Editing a nanobody against the ADP-ribose pyrophosphatase YjhB

An arginine on one of the target's helices stood out at this site, because it made backbone hydrogen bonds with three residues of the starting nanobody's CDR2. The target was YjhB, a NUDIX-family ADP-ribose pyrophosphatase from Actinomycetes. All structures and binding changes here were computed, not observed.

Target sequence: MSTRANPTVDVCVLLTREDGRVLLGQRTGTGFADGQFGIPGGHLEEGESVAQGAARELKEEVGVFIDPADLECAHVAHHRNDQGQTRIGFFFTTTRWQGTPTNMEPDLCSGLSWVNPADLSTNTIPYIATIIDRIRSGEVFSVHGWDGAH

Starting nanobody: QVQLVESVGGLVQPGDSLRLSCAASGPPSRFKGMAWFRQVPGKEREFVSHINLYGGTLYADSVEGRFTISRDSAKRTVYLQMNTLAPEDTAAYYCAAARSPAFLSSRESDFASWGQGTLVTVSS

The predicted pose of the binder on its target:
Amino acid sequence: MSTRANPTVDVCVLLTREDGRVLLGQRTGTGFADGQFGIPGGHLEEGESVAQGAARELKEEVGVFIDPADLECAHVAHHRNDQGQTRIGFFFTTTRWQGTPTNMEPDLCSGLSWVNPADLSTNTIPYIATIIDRIRSGEVFSVHGWDGAH
Amino acid sequence: QVQLVESVGGLVQPGDSLRLSCAASGPPSRFKGMAWFRQVPGKEREFVSHINLYGGTLYADSVEGRFTISRDSAKRTVYLQMNTLAPEDTAAYYCAAARSPAFLSSRESDFASWGQGTLVTVSS
Repeated sequence: MSTRANPTVDVCVLLTREDGRVLLGQRTGTGFADGQFGIPGGHLEEGESVAQGAARELKEEVGVFIDPADLECAHVAHHRNDQGQTRIGFFFTTTRWQGTPTNMEPDLCSGLSWVNPADLSTNTIPYIATIIDRIRSGEVFSVHGWDGAH
Repeated sequence: QVQLVESVGGLVQPGDSLRLSCAASGPPSRFKGMAWFRQVPGKEREFVSHINLYGGTLYADSVEGRFTISRDSAKRTVYLQMNTLAPEDTAAYYCAAARSPAFLSSRESDFASWGQGTLVTVSS
């Protein structure tokens, strides 16, 4: 008998400047991938749409206001990690927001950096680097870690 | 509203090269992806090439390997380098601003703003 899947839903926003550089945050104190760069975002919460959740996360983490209507979904990823944990990630992009990105969570992020998506540092979370490459290629959907039967 | 201005085209011989540019301006000054389409009089506009905000590219089969699209974000300008031109490349060339910064498309409906067009003629 099958059961309904219940993956974690991630909502992330790739803030993008006119010159094509994107905002990444360096993790610290989280217990996972600390010291590496990732896309700002978090978990979808009860009672909100994915666009609303993405906007909420960016306000909480980097202090900018984004109208959810200005978010465009650049990529959706179905990810299964080495421990069999499954996630569906919604990766939004926007070139419109109010405010200056500021590190609002210094206990969990050591800094923010505007980076060239074509030339990511080796200190970028490998999964995130893959997602950015897929976005650069214009791909809208990908799967990760679904090789092999369990 | 984004305003788009193509460079002057030209009359060339078969086998020649020509470079077109398209400059974007207007408020708000946001540069998303840009594409080139072309139209022979009396025919539907056809896709040529698309470059997204992140540098990814898409080409029509008829031009792949001969044409190269590139961008200069600082100048808000997109270029189309056309090599090995043939009489069938004769057309009015239009640049267009993409609705999406990332999605690569060959469909006219995915582009919001259009230039006035510039004529490229390749002698037969």

Numbering runs sequentially along each chain, without an antibody scheme. That arginine was the target's Arg136, and its partners were the binder's Asn52, Tyr54 and Gly56. Each candidate was built on the best design so far, the baseline, and compared with it.

The first candidate had serine in place of Arg30, a CDR1 residue that sat near the target's Arg96. The predicted change in binding was a large increase, and this became the baseline. The backbones of Ser30 and Ser29 hydrogen-bonded to the target's Glu18, and Ser29 rested against its Thr95. Removing repulsion between the arginines probably let the loop settle, outweighing losses that included the salt bridge from Lys32 to the target's Glu72 and the Gly56 hydrogen bond.

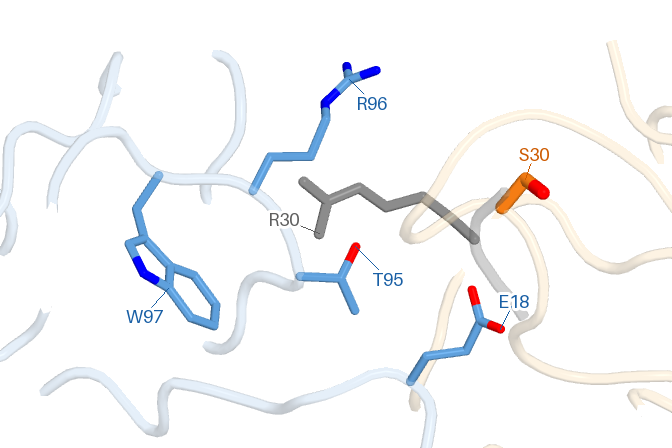
Serine (orange) in place of Arg30 (gray), with target residues including Glu18, Thr95 and Arg96 in blue. Throughout, dashed lines are the polar contacts of just the one model drawn; a bond that most other predictions lack is treated as absent in the text.

Next came glycine in place of Ser30, whose backbone bonded to the target's Glu18. The model showed looser binding, so serine stayed. Gly30 kept no lasting contact, and the binder's Ser29 and Arg71 also let go of Glu18, although Ser73 gained a bond to it. Glycine may have left the loop too flexible.

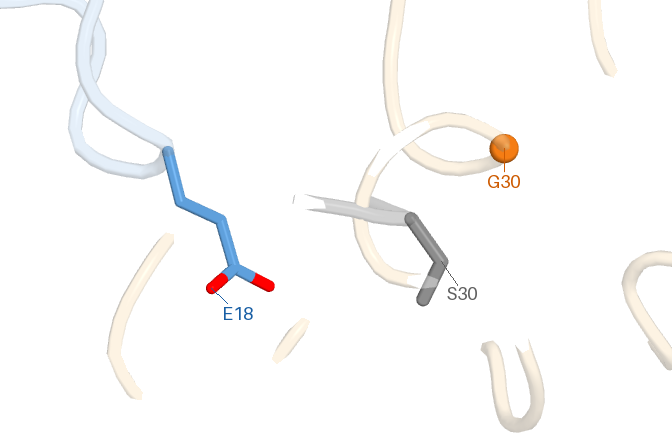
Glycine in place of Ser30, beside the target's Glu18.

In CDR3, arginine went in place of Ser100, which hydrogen-bonded to the target's Glu72. This candidate was predicted to bind far worse and was dropped. Despite its complementary charge, arginine only grazed the target's Glu72 and Cys73, while the binder's Ser29 lost its contacts. The long side chain probably did not fit where serine had.

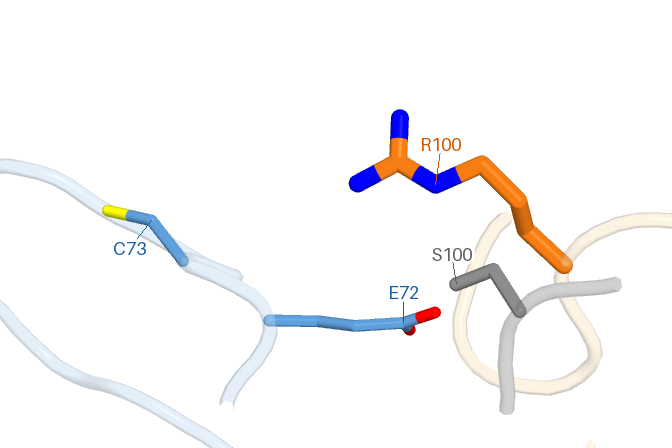
Arginine in place of Ser100, with the target's Glu72 and Cys73.

Another candidate put tyrosine in place of Pro28, a CDR1 residue that brushed the target's Glu18. The edit was expected to weaken binding and was not kept. Tyrosine found no steady partner, and neighbouring Ser29 came away from the target. Proline's rigidity may have helped shape the loop.

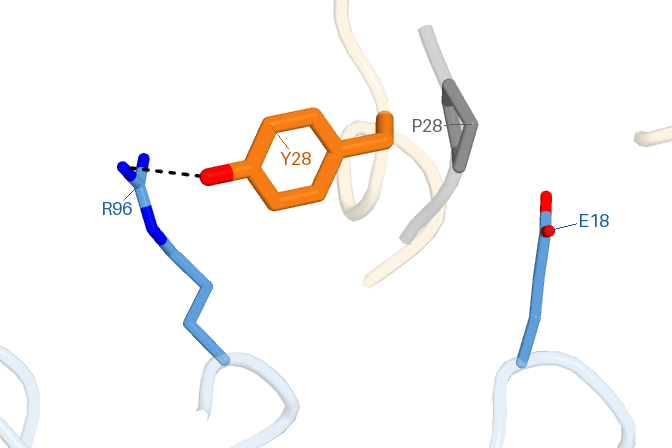
Tyrosine in place of Pro28, near the target's Glu18 and Arg96.

In CDR2, isoleucine was tried in place of Leu53, which lay against the target's Thr16, Glu18 and Gly20. Predicted binding increased, making this the new baseline. Isoleucine kept the first two contacts and lost Gly20, so the contacts alone did not explain the gain.

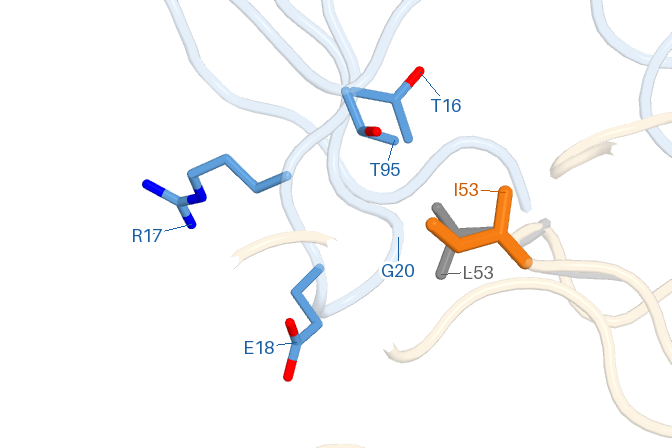
Isoleucine in place of Leu53, with the target's Thr16, Glu18 and Gly20.

Then came leucine in place of Tyr54. The tyrosine nestled among the target's Leu14, Thr16, Val22, Pro117, Ile135 and Arg136, and hydrogen-bonded to Thr16 and Thr93 as well as through its backbone to Arg136. The computed result was much looser binding, and tyrosine stayed. Leucine retained the contacts with Pro117, Ile135 and Arg136 but none with the strand residues. It was apparently too short for this pocket, and it had no hydroxyl to offer the threonines.

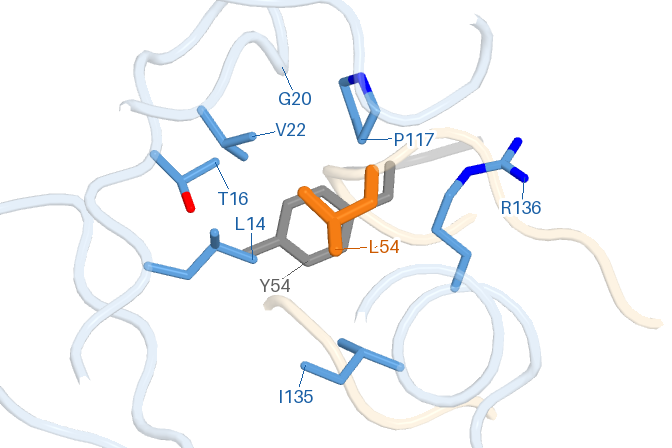
Leucine in place of Tyr54, among target residues including Leu14, Thr16, Val22, Pro117, Ile135 and Arg136.

Back in CDR1, arginine went in place of Phe31, which leaned on the target's Glu18. The binder was predicted to bind far worse, so the edit was discarded. Arg31 formed a salt bridge with Glu18 and touched the target's Thr95, but it also approached the target's Arg96, and Ser29 lost its hold. Repulsion and a disturbed loop probably cost more than the salt bridge returned.

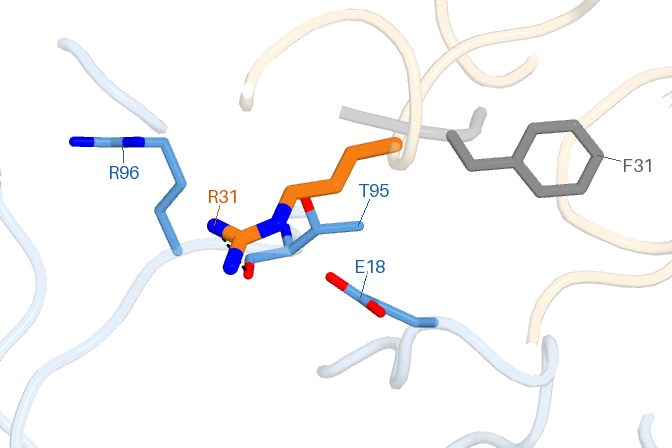
Arginine in place of Phe31, with the target's Glu18, Thr95 and Arg96.

The following candidate had serine in place of Ala98, a CDR3 residue with no steady target contact. This was expected to make little difference to binding, and the baseline stood. Serine made no lasting contact either, as one might expect of a small change away from the interface.

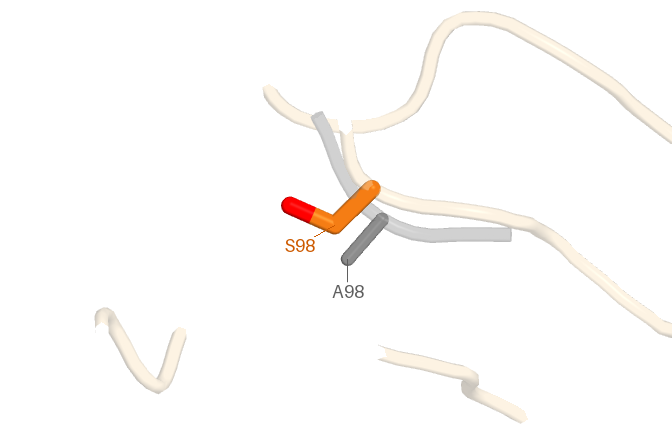
Serine in place of Ala98, with no target residue close enough to draw.

Further along CDR3, aspartate was put in place of Leu104, which covered the target's Gly138. The prediction was a large decrease in binding, and leucine was retained. The model could not place this candidate reliably, so there were no contacts to interpret. One possibility was that a charged group was poorly suited to lying against glycine's bare backbone.

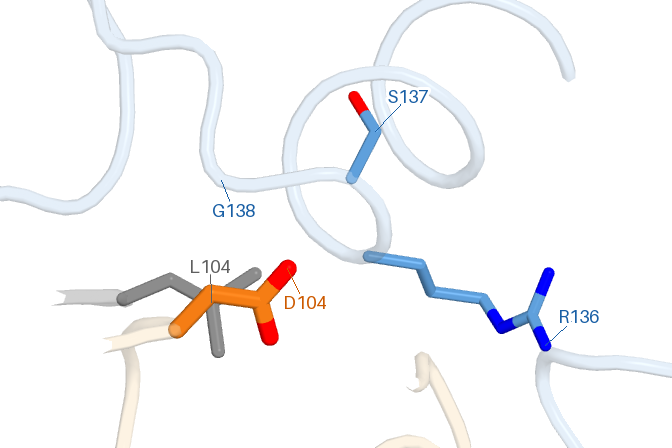
Aspartate in place of Leu104, near the target's Arg136, Ser137 and Gly138.

Glycine was then tried in place of Phe31, taking away the ring that met the target's Glu18. Modelled binding was looser, and the baseline was unchanged. Gly31 only skimmed the target's Thr95, and Ser29 again lost its contacts. Since both arginine and glycine had that effect, the phenylalanine probably supported the loop's shape.

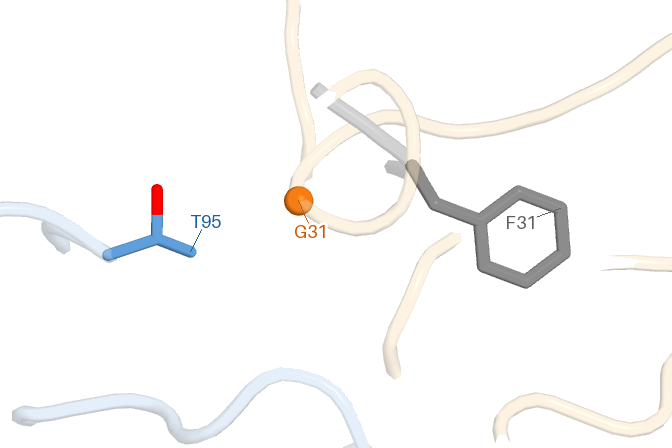
Glycine in place of Phe31, near the target's Thr95, with the old binder overlaid on the new pose.

Isoleucine in place of Tyr54 altered the residue that spanned the pocket between the target's strands and helix. This candidate was predicted to bind far worse and was set aside. Ile54 touched only the target's Ile135 and Arg136, and the pose shifted. New contacts, including a restored salt bridge from Lys32 to the target's Glu72, apparently could not make up for losing the ring and the Ser29 contacts.

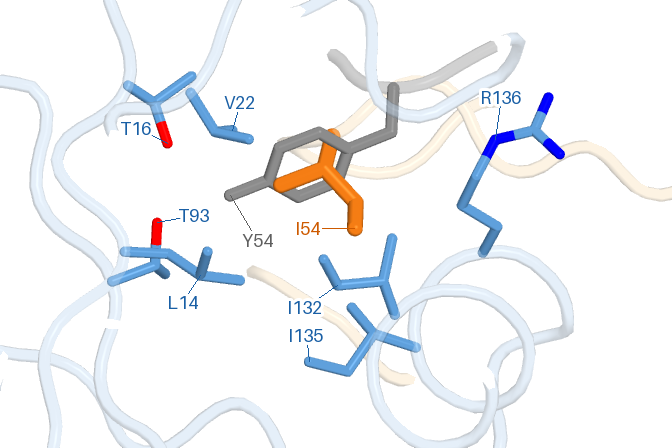
Isoleucine in place of Tyr54, with target residues including Thr16, Thr93, Ile135 and Arg136.

Nearby, arginine went in place of Asn52, which hydrogen-bonded to the backbone of the target's Arg136. The edit was expected to weaken binding greatly and was not carried forward. The nanobody took a different pose, with Arg52 forming a salt bridge to the target's Glu72. A long, positive side chain probably could not reproduce asparagine's short link to the helix.

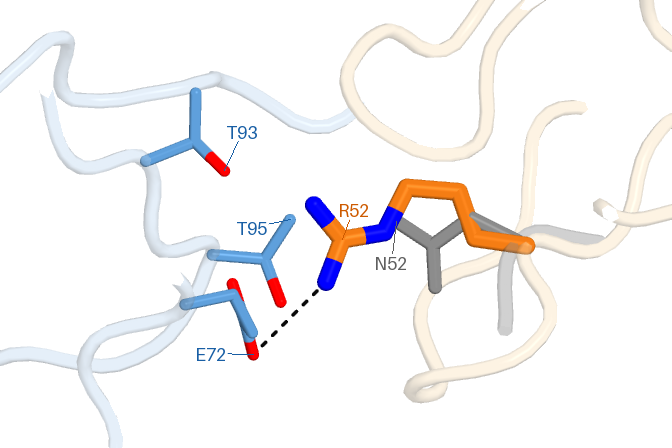
Arginine in place of Asn52, near the target's Glu72, Thr93 and Thr95, with the old binder overlaid on the new pose.

Another candidate had lysine in place of Ser100, the hydrogen-bond partner of the target's Glu72. Predicted binding fell sharply, so serine remained. Lysine lay against Glu72 without forming a salt bridge, and Ser29 was dislodged. Together with the arginine result, this suggested that a compact side chain mattered more here than opposite charge.

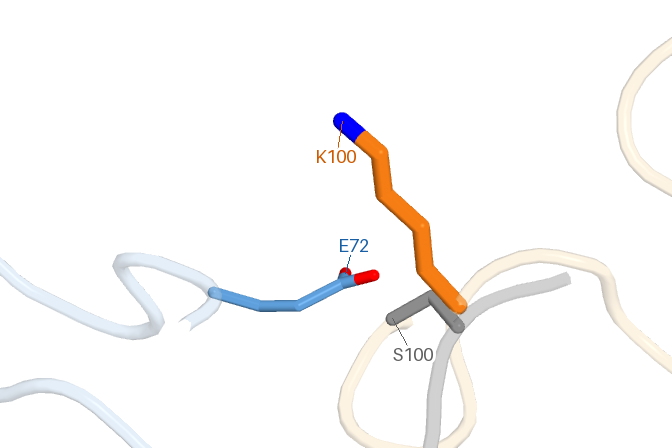
Lysine in place of Ser100, beside the target's Glu72.

One position along, isoleucine went in place of Pro101, which lightly touched the target's Glu72, Thr93 and Thr95. The model showed tighter binding, and this became the baseline. Ile101 fitted against all three plus Thr94, and the backbones of both Ile101 and Ala102 hydrogen-bonded to Glu72. Proline has no backbone NH, so the edit probably helped by supplying a donor as well as more nonpolar surface against the threonines.

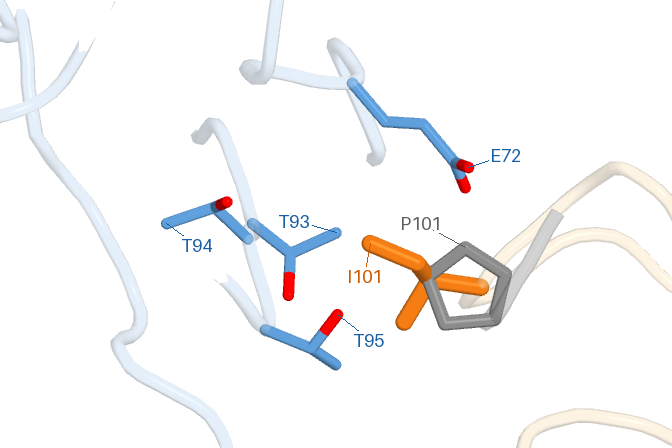
Isoleucine in place of Pro101, with the target's Glu72, Thr93, Thr94 and Thr95.

In CDR1, tyrosine was put in place of Ser29, which touched the target's Thr95 and bonded through its backbone to Glu18. The binder was predicted to bind about equally well, and serine was kept. Tyr29 preserved those contacts and added hydrogen bonds to the target's Thr95 and Arg96, while Phe31 gained a backbone bond to Glu18. Why these extras brought no clear benefit was not evident.

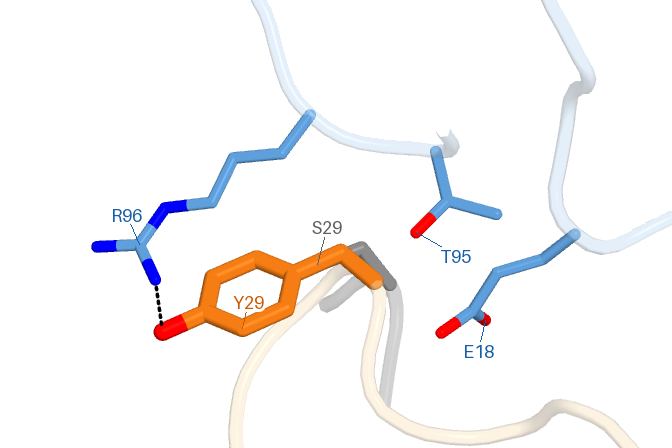
Tyrosine in place of Ser29, with the target's Glu18, Thr95 and Arg96.

Valine was also tried in place of Tyr54, which filled the pocket and bonded to the target's Thr16 and Thr93. This was expected to make binding much weaker, and the edit was dropped. Valine reached only the target's Pro117 and Arg136, keeping the backbone bond. All three aliphatic replacements lacked both ring and hydroxyl, so the two contributions could not be separated.

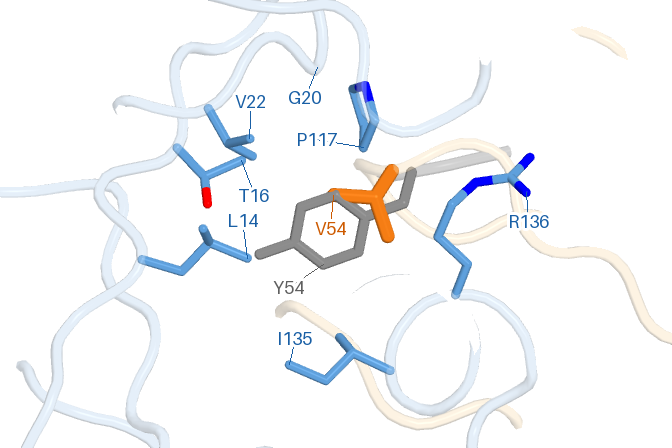
Valine in place of Tyr54, among target residues including Thr16, Val22, Pro117 and Arg136.

The best design overall carried serine in place of Arg30, isoleucine in place of Leu53 and isoleucine in place of Pro101. It was predicted to bind far better than the starting nanobody, with a confidently modelled interface.

Final nanobody: QVQLVESVGGLVQPGDSLRLSCAASGPPSSFKGMAWFRQVPGKEREFVSHINIYGGTLYADSVEGRFTISRDSAKRTVYLQMNTLAPEDTAAYYCAAARSIAFLSSRESDFASWGQGTLVTVSS

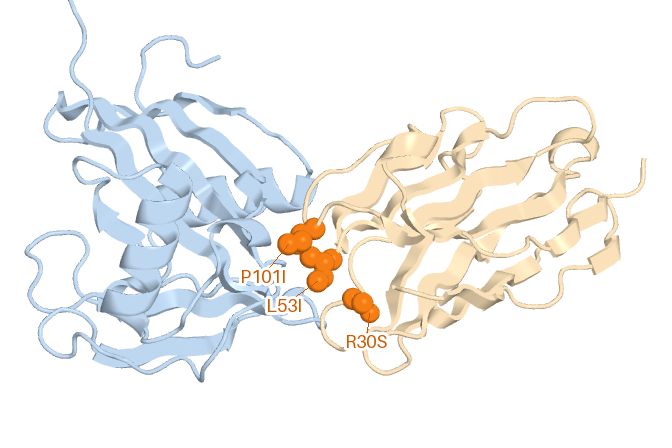
The final complex, with the target pale blue, the binder pale orange and the changed side chains as orange spheres.

For this target, the predictions favored tyrosine at binder position 54, reaching across the pocket to the target's Thr16 and Thr93, flanked by asparagine at 52 for the Arg136 backbone and isoleucine at 53. At the target's Glu72 they favored a small hydrogen-bonding serine at binder position 100 and an available backbone NH at 101, where isoleucine also covered the threonines. Leucine at 104 suited the surface over the target's Gly138. Around the target's Glu18, they favored a CDR1 with Pro28, Ser30 and Phe31, which held either serine or tyrosine at 29 in contact, alongside the framework's Arg71 and Arg76. The things to avoid were positive charge near the target's Arg96, glycine at binder positions 30 or 31, smaller aliphatic residues at 54, aspartate at 104, and long basic side chains at 52 or 100, even with a glutamate nearby.